# Shaping a nanobody against RNA polymerase subunit omega

We start with a 124-residue nanobody (VHH) that has no reliably predicted way of sitting on its target, the omega subunit of bacterial DNA-directed RNA polymerase. All structures and binding outcomes here are computed, not measured.

Target: MRDDYIQNALKVITDPYILINVVSRRVKQLRLGHRPLVVSLEKMAPEDIALREIYEGKISYDLPTAGELARR

Starting design: QVQLVESGGGLVQAGGSLRLSCAASRRLDSDADIAWFRQAPGKEREFVAKINWFLGVKTYGDSVKGRFTISRDKGKNTVYLQMDSLKPEDTAVYYCAARDFASPDTSEELYDYWGQGTQVTVSS

Predicted structure:
Amino acid sequence: MRDDYIQNALKVITDPYILINVVSRRVKQLRLGHRPLVVSLEKMAPEDIALREIYEGKISYDLPTAGELARR
Amino acid sequence: QVQLVESGGGLVQAGGSLRLSCAASRRLDSDADIAWFRQAPGKEREFVAKINWFLGVKTYGDSVKGRFTISRDKGKNTVYLQMDSLKPEDTAVYYCAARDFASPDTSEELYDYWGQGTQVTVSS
């Protein structure tokens, strides 16, 4: 998992718990066969695909509140 | 579902150190939180520390801050609790717990998977 991808994604989603949950949802979709929204010549881990998608503004997401994270 | 196995408990003199391990039966998902709780005789179970599997975000209980360090090794699928400057008040059964979501909330009822516990005894 690329630290530079994490740092770039944190520029978009600054709350690390929100970032974790957005990445987790996207990783589950990718593992079900959903198409990546970024292009790479190299094989990428699903986590790194999701982080790039976030940084490049390719995915839509709802930002949960702190209360929603606690109730999860 | 996941099974958790704690190890590293034992008897130690005050001021000493122990390292607890919690091995998970499968690879943990990116949103998993892993926590240590403890229960001393006659007391309620108490939050000790937690770490998020993906980013390694750490949270510590007030009574252990500065003395205990939580970490994880993704290659070994294991979470560690390094306990330094141990006091008799740290004597308890220590439990590893896990949940399949990440949250700042440390409430024990939010954890679905629990290990059997390992005894830590700190003598004066």

Residues are numbered sequentially along each chain, not by an antibody scheme. Each design alters the best one so far, called the parent.

## 1. Lys50Ile and Phe54Tyr

The Lys50Ile, Phe54Tyr variant is a worse predicted binder than the parent. These changes in CDR2, the second binding loop, remove a charge and add a hydroxyl to a ring. Neither design settles convincingly on the target, so contacts cannot explain the result. The starting design stays.

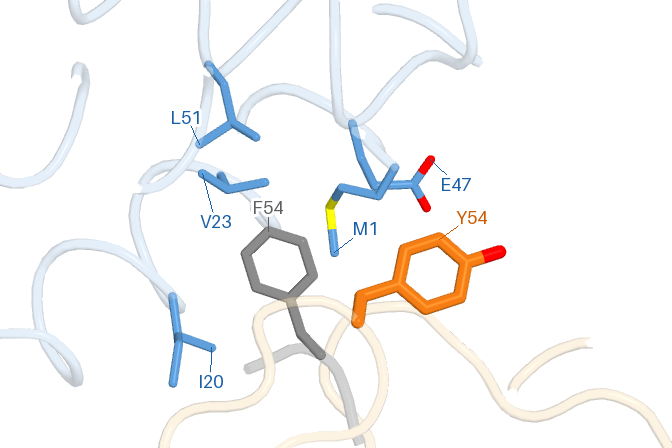
Phe54Tyr near target Ile20, Val23 and Glu47, with the old side chain gray, the new one orange and target residues blue. Only one of the repeated predictions is pictured each time, with dashes for its possible hydrogen bonds; a bond that most other predictions lack is treated as absent in the text.

## 2. Asn52Ile and Phe54Leu

Bearing Asn52Ile and Phe54Leu, the nanobody is predicted to bind far more strongly. A defined pose appears: in CDR2, Ile52 rests on target Pro16 and Tyr17, while Leu54 meets target Met1, Ile20 and Glu47. Aliphatic side chains plausibly suit this largely nonpolar, helical surface, though we cannot divide the credit. Both changes carry forward.

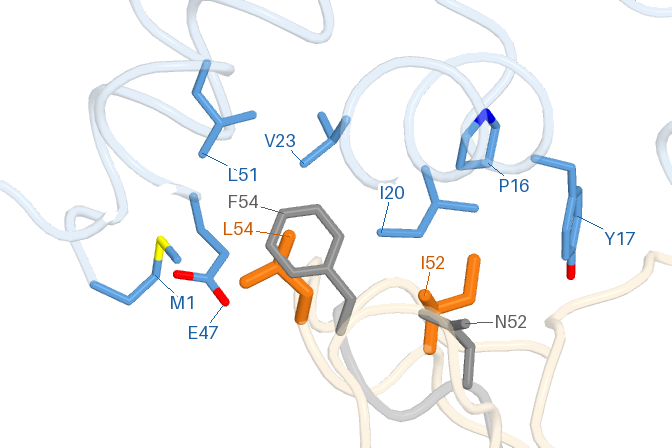
Asn52Ile and Phe54Leu with target Met1, Pro16, Tyr17, Ile20 and Glu47.

## 3. Asp29Phe and Val57Ala

With Asp29Phe and Val57Ala, modelled binding rises. Position 29 in CDR1 makes no lasting target contact before or after, and Ala57 in CDR2 lies against target Pro16 just as valine does. The contacts leave the gain unexplained. This design becomes the parent.

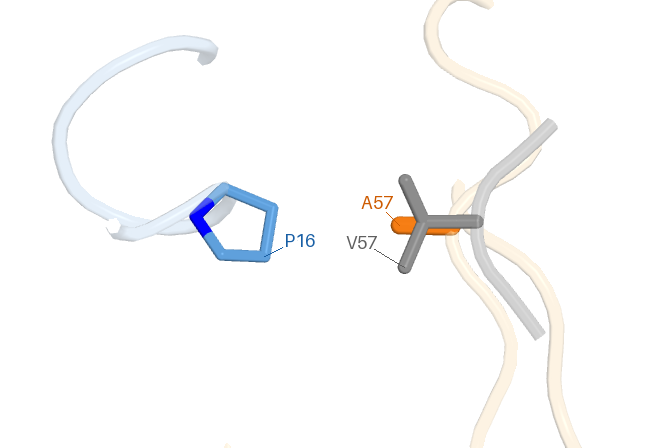
Val57Ala beside target Pro16.

## 4. Leu55Gln and Pro104Ile

Leu55Gln with Pro104Ile is computed to be strongly unfavorable. In the parent, Leu55 in CDR2 nestles against target Pro16, Leu19 and Ile20, and Pro104 in CDR3 meets target Tyr17. The variant has no dependable pose. A polar amide may fit that greasy patch poorly, and losing proline may loosen CDR3. Neither change is kept.

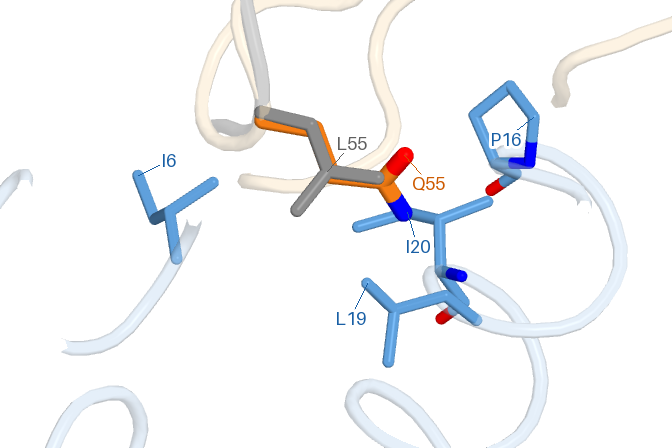
Leu55Gln laid onto the parent's pose, with target Ile6, Pro16, Leu19 and Ile20.

## 5. Asp31Ser and Ile52Leu

The Asp31Ser, Ile52Leu variant shows greatly reduced predicted binding. Asp31 in CDR1 presses against target Ile20 and Ser24, which the shorter serine only grazes. Binder Leu52 keeps target Pro16 and Tyr17 but loses the Ile20 contact that isoleucine makes in the parent. Poorer coverage of target Ile20 may be the shared cost. The parent stands.

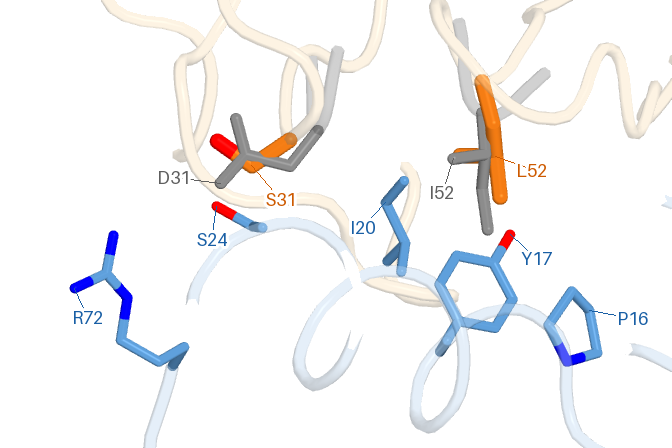
Asp31Ser and Ile52Leu with target Pro16, Tyr17, Ile20 and Ser24.

## 6. Asp33Gly and Tyr111Phe

The Asp33Gly, Tyr111Phe variant is a better predicted binder than the parent. Neither position, in CDR1 and CDR3 respectively, touches the target consistently before or after. Elsewhere, binder Phe101 gains contact with target Asn21, which suggests an indirect effect on loop shape. Both changes enter the parent.

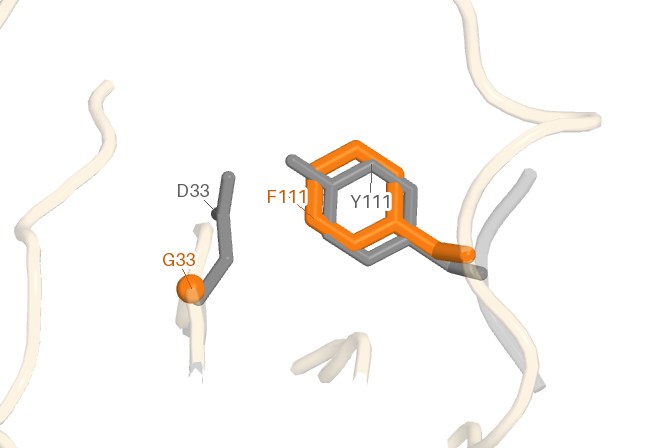
Asp33Gly and Tyr111Phe, with no target residue close enough to draw.

## 7. Ser30Ile and Ile52His

Bearing Ser30Ile and Ile52His, the nanobody is expected to bind far less strongly. In the parent, Ser30 in CDR1 hydrogen-bonds to target Glu47, and Ile52 covers target Pro16, Tyr17 and Ile20. The variant cannot be placed reliably. An isoleucine side chain cannot make serine's bond, and histidine may be a poor shape for position 52. We discard both.

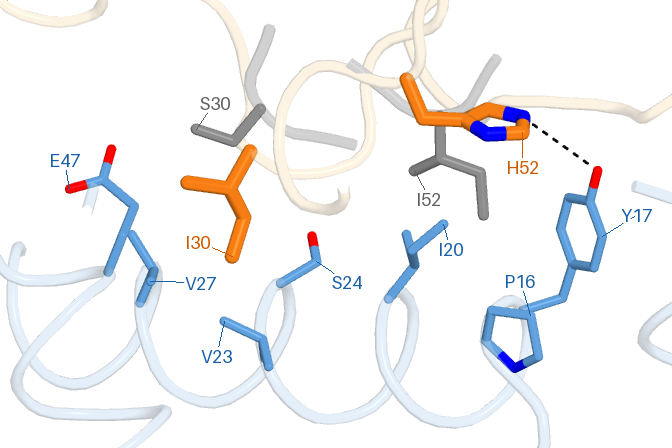
Ser30Ile and Ile52His with target Pro16, Tyr17, Ile20 and Glu47.

## 8. Lys50Met and Leu54Tyr

With Lys50Met and Leu54Tyr, modelled binding drops. Binder Lys50 hydrogen-bonds to target Tyr17, which methionine merely brushes. Binder Tyr54 keeps target Glu47 and gains a hydrogen bond to Asp48, but gives up Ile20. Meanwhile, binder Asp31 loses its hold on target Ser24 and its salt bridge to target Arg72. The new bond apparently cannot repay these losses, and the parent remains.

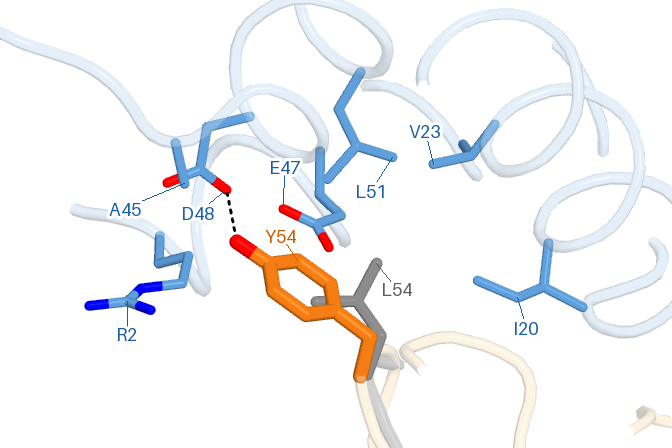
Leu54Tyr with target Ile20, Glu47 and Asp48.

## 9. Arg99Met and Ser103Thr

Arg99Met with Ser103Thr is computed to be unfavorable. Arg99 in CDR3 hydrogen-bonds to the backbone of target Arg72, whereas methionine has no side-chain donor and makes no stable contact. Binder position 103 skims target Tyr17 either way. The lost bond is the likelier cause, though it is not isolated. Neither change carries forward.

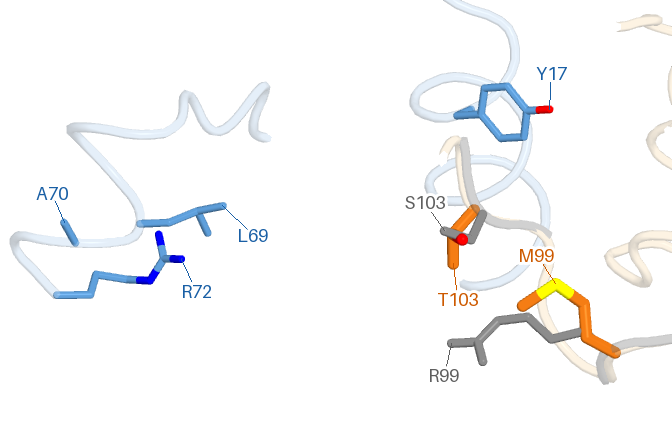
Arg99Met and Ser103Thr with target Tyr17, Leu69, Ala70 and Arg72.

## 10. Ile52Asn and Leu54Phe

The Ile52Asn, Leu54Phe variant shows sharply reduced predicted binding and is dropped. It undoes design 2, replacing the side chains that cover target Pro16, Tyr17, Ile20 and Glu47, and the pose becomes uncertain again. The changes from designs 3 and 6 seem unable to hold the interface without this aliphatic pair.

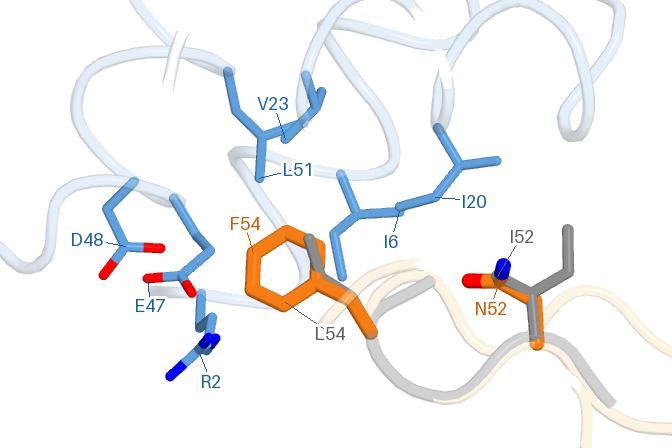
Ile52Asn and Leu54Phe laid onto the parent's pose, with target Ile20, Val23 and Glu47.

## 11. Leu54Ile and Phe101Tyr

The Leu54Ile, Phe101Tyr variant is a far worse predicted binder than the parent. Binder Ile54 touches target Met1 in place of Ile20 and Glu47. In CDR3, Tyr101 retains target Arg72 but loses Asn21. Even moving a branch and adding a hydroxyl can be costly, which suggests that exact shape matters here. Both are set aside.

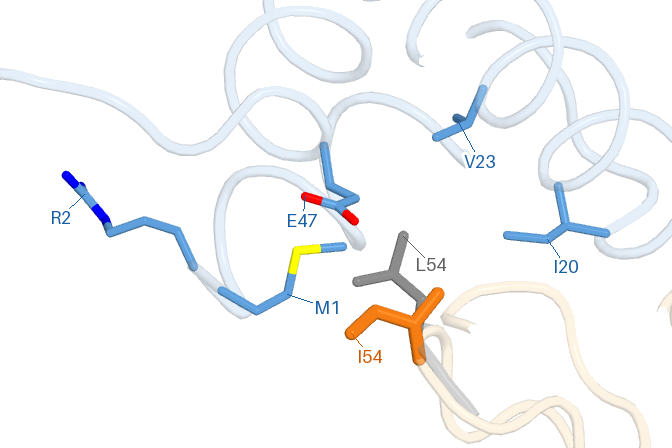
Leu54Ile with target Met1, Ile20 and Glu47.

## 12. Phe101Tyr and Ala102Pro

Bearing Phe101Tyr and Ala102Pro, the nanobody is predicted to bind less strongly. Pro102 in CDR3 keeps alanine's contact with target Tyr17 and adds Ile20. However, binder Tyr101 leaves target Asn21 and Arg72 for a glancing touch on Lys28, and binder Asp31 loses its salt bridge. Tyrosine at 101 again looks suspect, though it is not tested alone. We keep the parent.

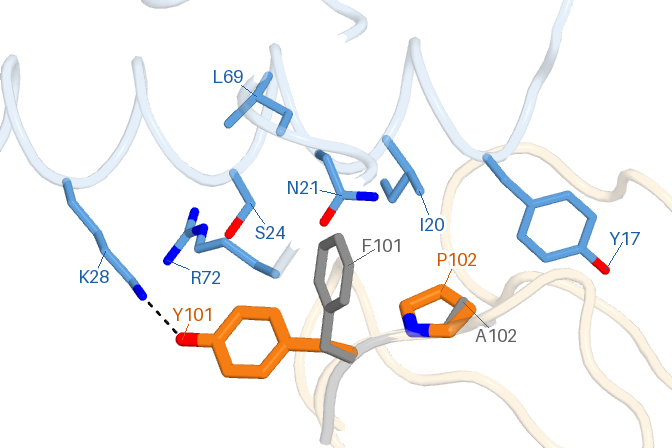
Phe101Tyr and Ala102Pro with target Tyr17, Ile20, Asn21, Lys28 and Arg72.

## 13. Asp31Leu and Ser103Asp

With Asp31Leu and Ser103Asp, modelled binding falls steeply, and no clear pose remains. Leucine resembles binder Asp31 in shape but cannot hydrogen-bond to target Ser24 or pair with target Arg72. That may explain the fall, although a new charge at binder position 103, previously just skimming target Tyr17, could contribute. Neither is retained.

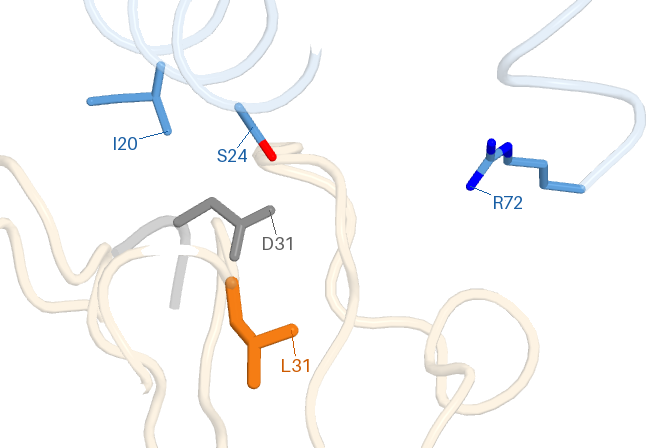
Asp31Leu with target Ile20, Ser24 and Arg72.

## 14. Leu55Phe and Arg99Ser

Leu55Phe with Arg99Ser is computed to be highly unfavorable. Binder Phe55 keeps target Ile6, Leu19 and Ile20 but trades Pro16 for Leu51. Binder Ser99 loses the backbone bond to target Arg72, as methionine does in design 9. The larger drop here may mean that the ring also fits poorly. The parent is unchanged.

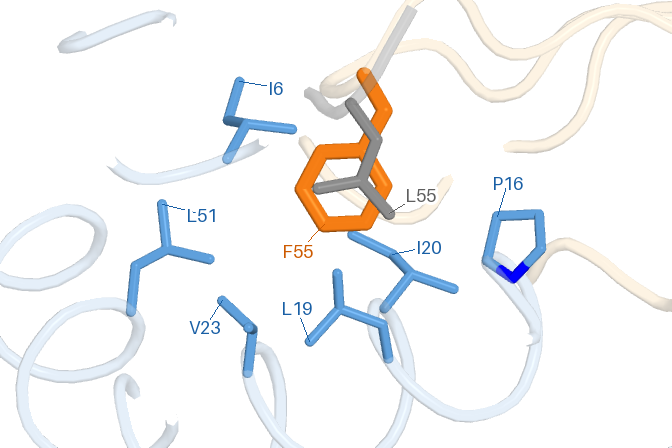
Leu55Phe with target Ile6, Pro16, Leu19, Ile20 and Leu51.

## 15. Leu54Glu and Phe101Ile

The Leu54Glu, Phe101Ile variant shows much weaker predicted binding and has no trustworthy pose. Glutamate brings a negative charge to where leucine meets target Ile20 and Glu47, probably inviting repulsion. Isoleucine may also fail to span target Asn21 and Arg72 as the phenyl ring does. Both are dropped.

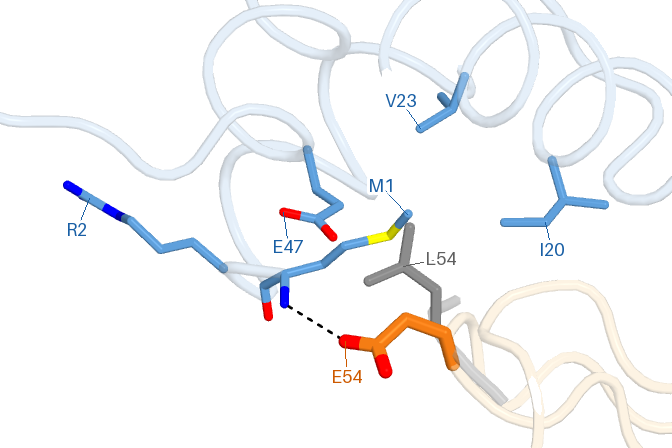
Leu54Glu with target Ile20, Val23 and Glu47.

## 16. Ile52Leu and Ala102Met

The Ile52Leu, Ala102Met variant is a far worse predicted binder than the parent. Both original side chains lie against target Tyr17, and the variant finds no settled placement. Methionine may crowd alanine's space, while the echo of design 5 suggests that binder position 52 prefers isoleucine's branching. Neither change is kept.

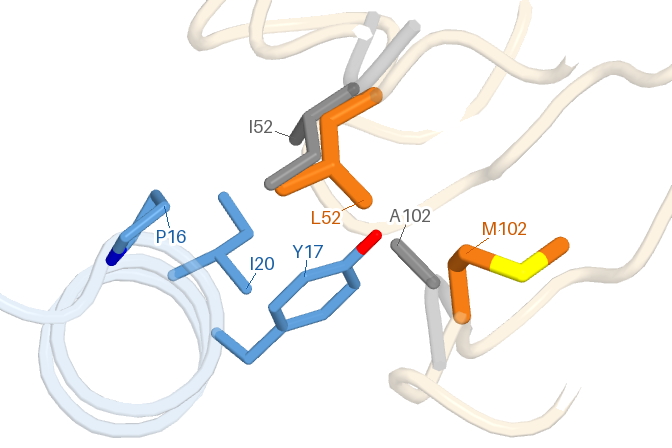
Ile52Leu and Ala102Met with target Pro16, Tyr17 and Ile20.

## What this target wants

Design 6 is the best overall, carrying Asp29Phe, Asp33Gly, Asn52Ile, Phe54Leu, Val57Ala and Tyr111Phe. Its predicted binding is far better than the start's, though its interface is modelled with only moderate confidence.

Final design: QVQLVESGGGLVQAGGSLRLSCAASRRLFSDAGIAWFRQAPGKEREFVAKIIWLLGAKTYGDSVKGRFTISRDKGKNTVYLQMDSLKPEDTAVYYCAARDFASPDTSEELFDYWGQGTQVTVSS

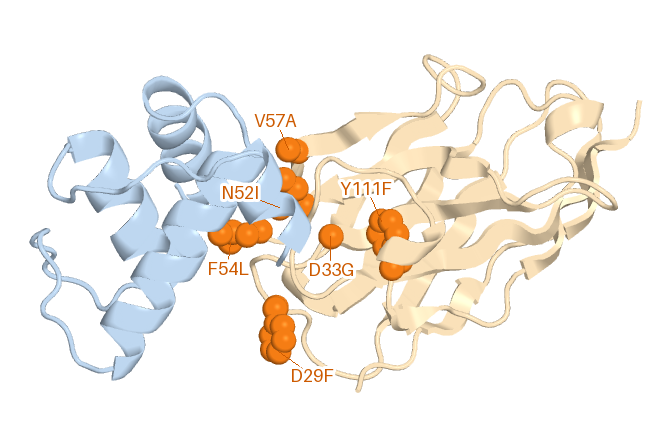
The final complex, with the target pale blue, the binder pale orange and side chains that differ from the start as orange spheres.

The predictions favor an aliphatic CDR2 core, with Ile52, Leu54 and Leu55 gathered around target Ile20 and its helical neighbors, and a small Ala57 on target Pro16. From CDR3, they favor compact Ala102 and Pro104 against target Tyr17, and the Phe101 ring against target Asn21 and Arg72.

Around this core they favor matched polar partners: binder Ser30 with target Glu47, binder Asp31 with target Ser24 and Arg72, binder Lys50 with target Tyr17, and binder Arg99 with the backbone of target Arg72.

They disfavor polar, aromatic or differently branched replacements in the CDR2 core, and the loss of the surrounding hydrogen bonds. Because every design changes a pair of residues, each single-position preference remains an inference.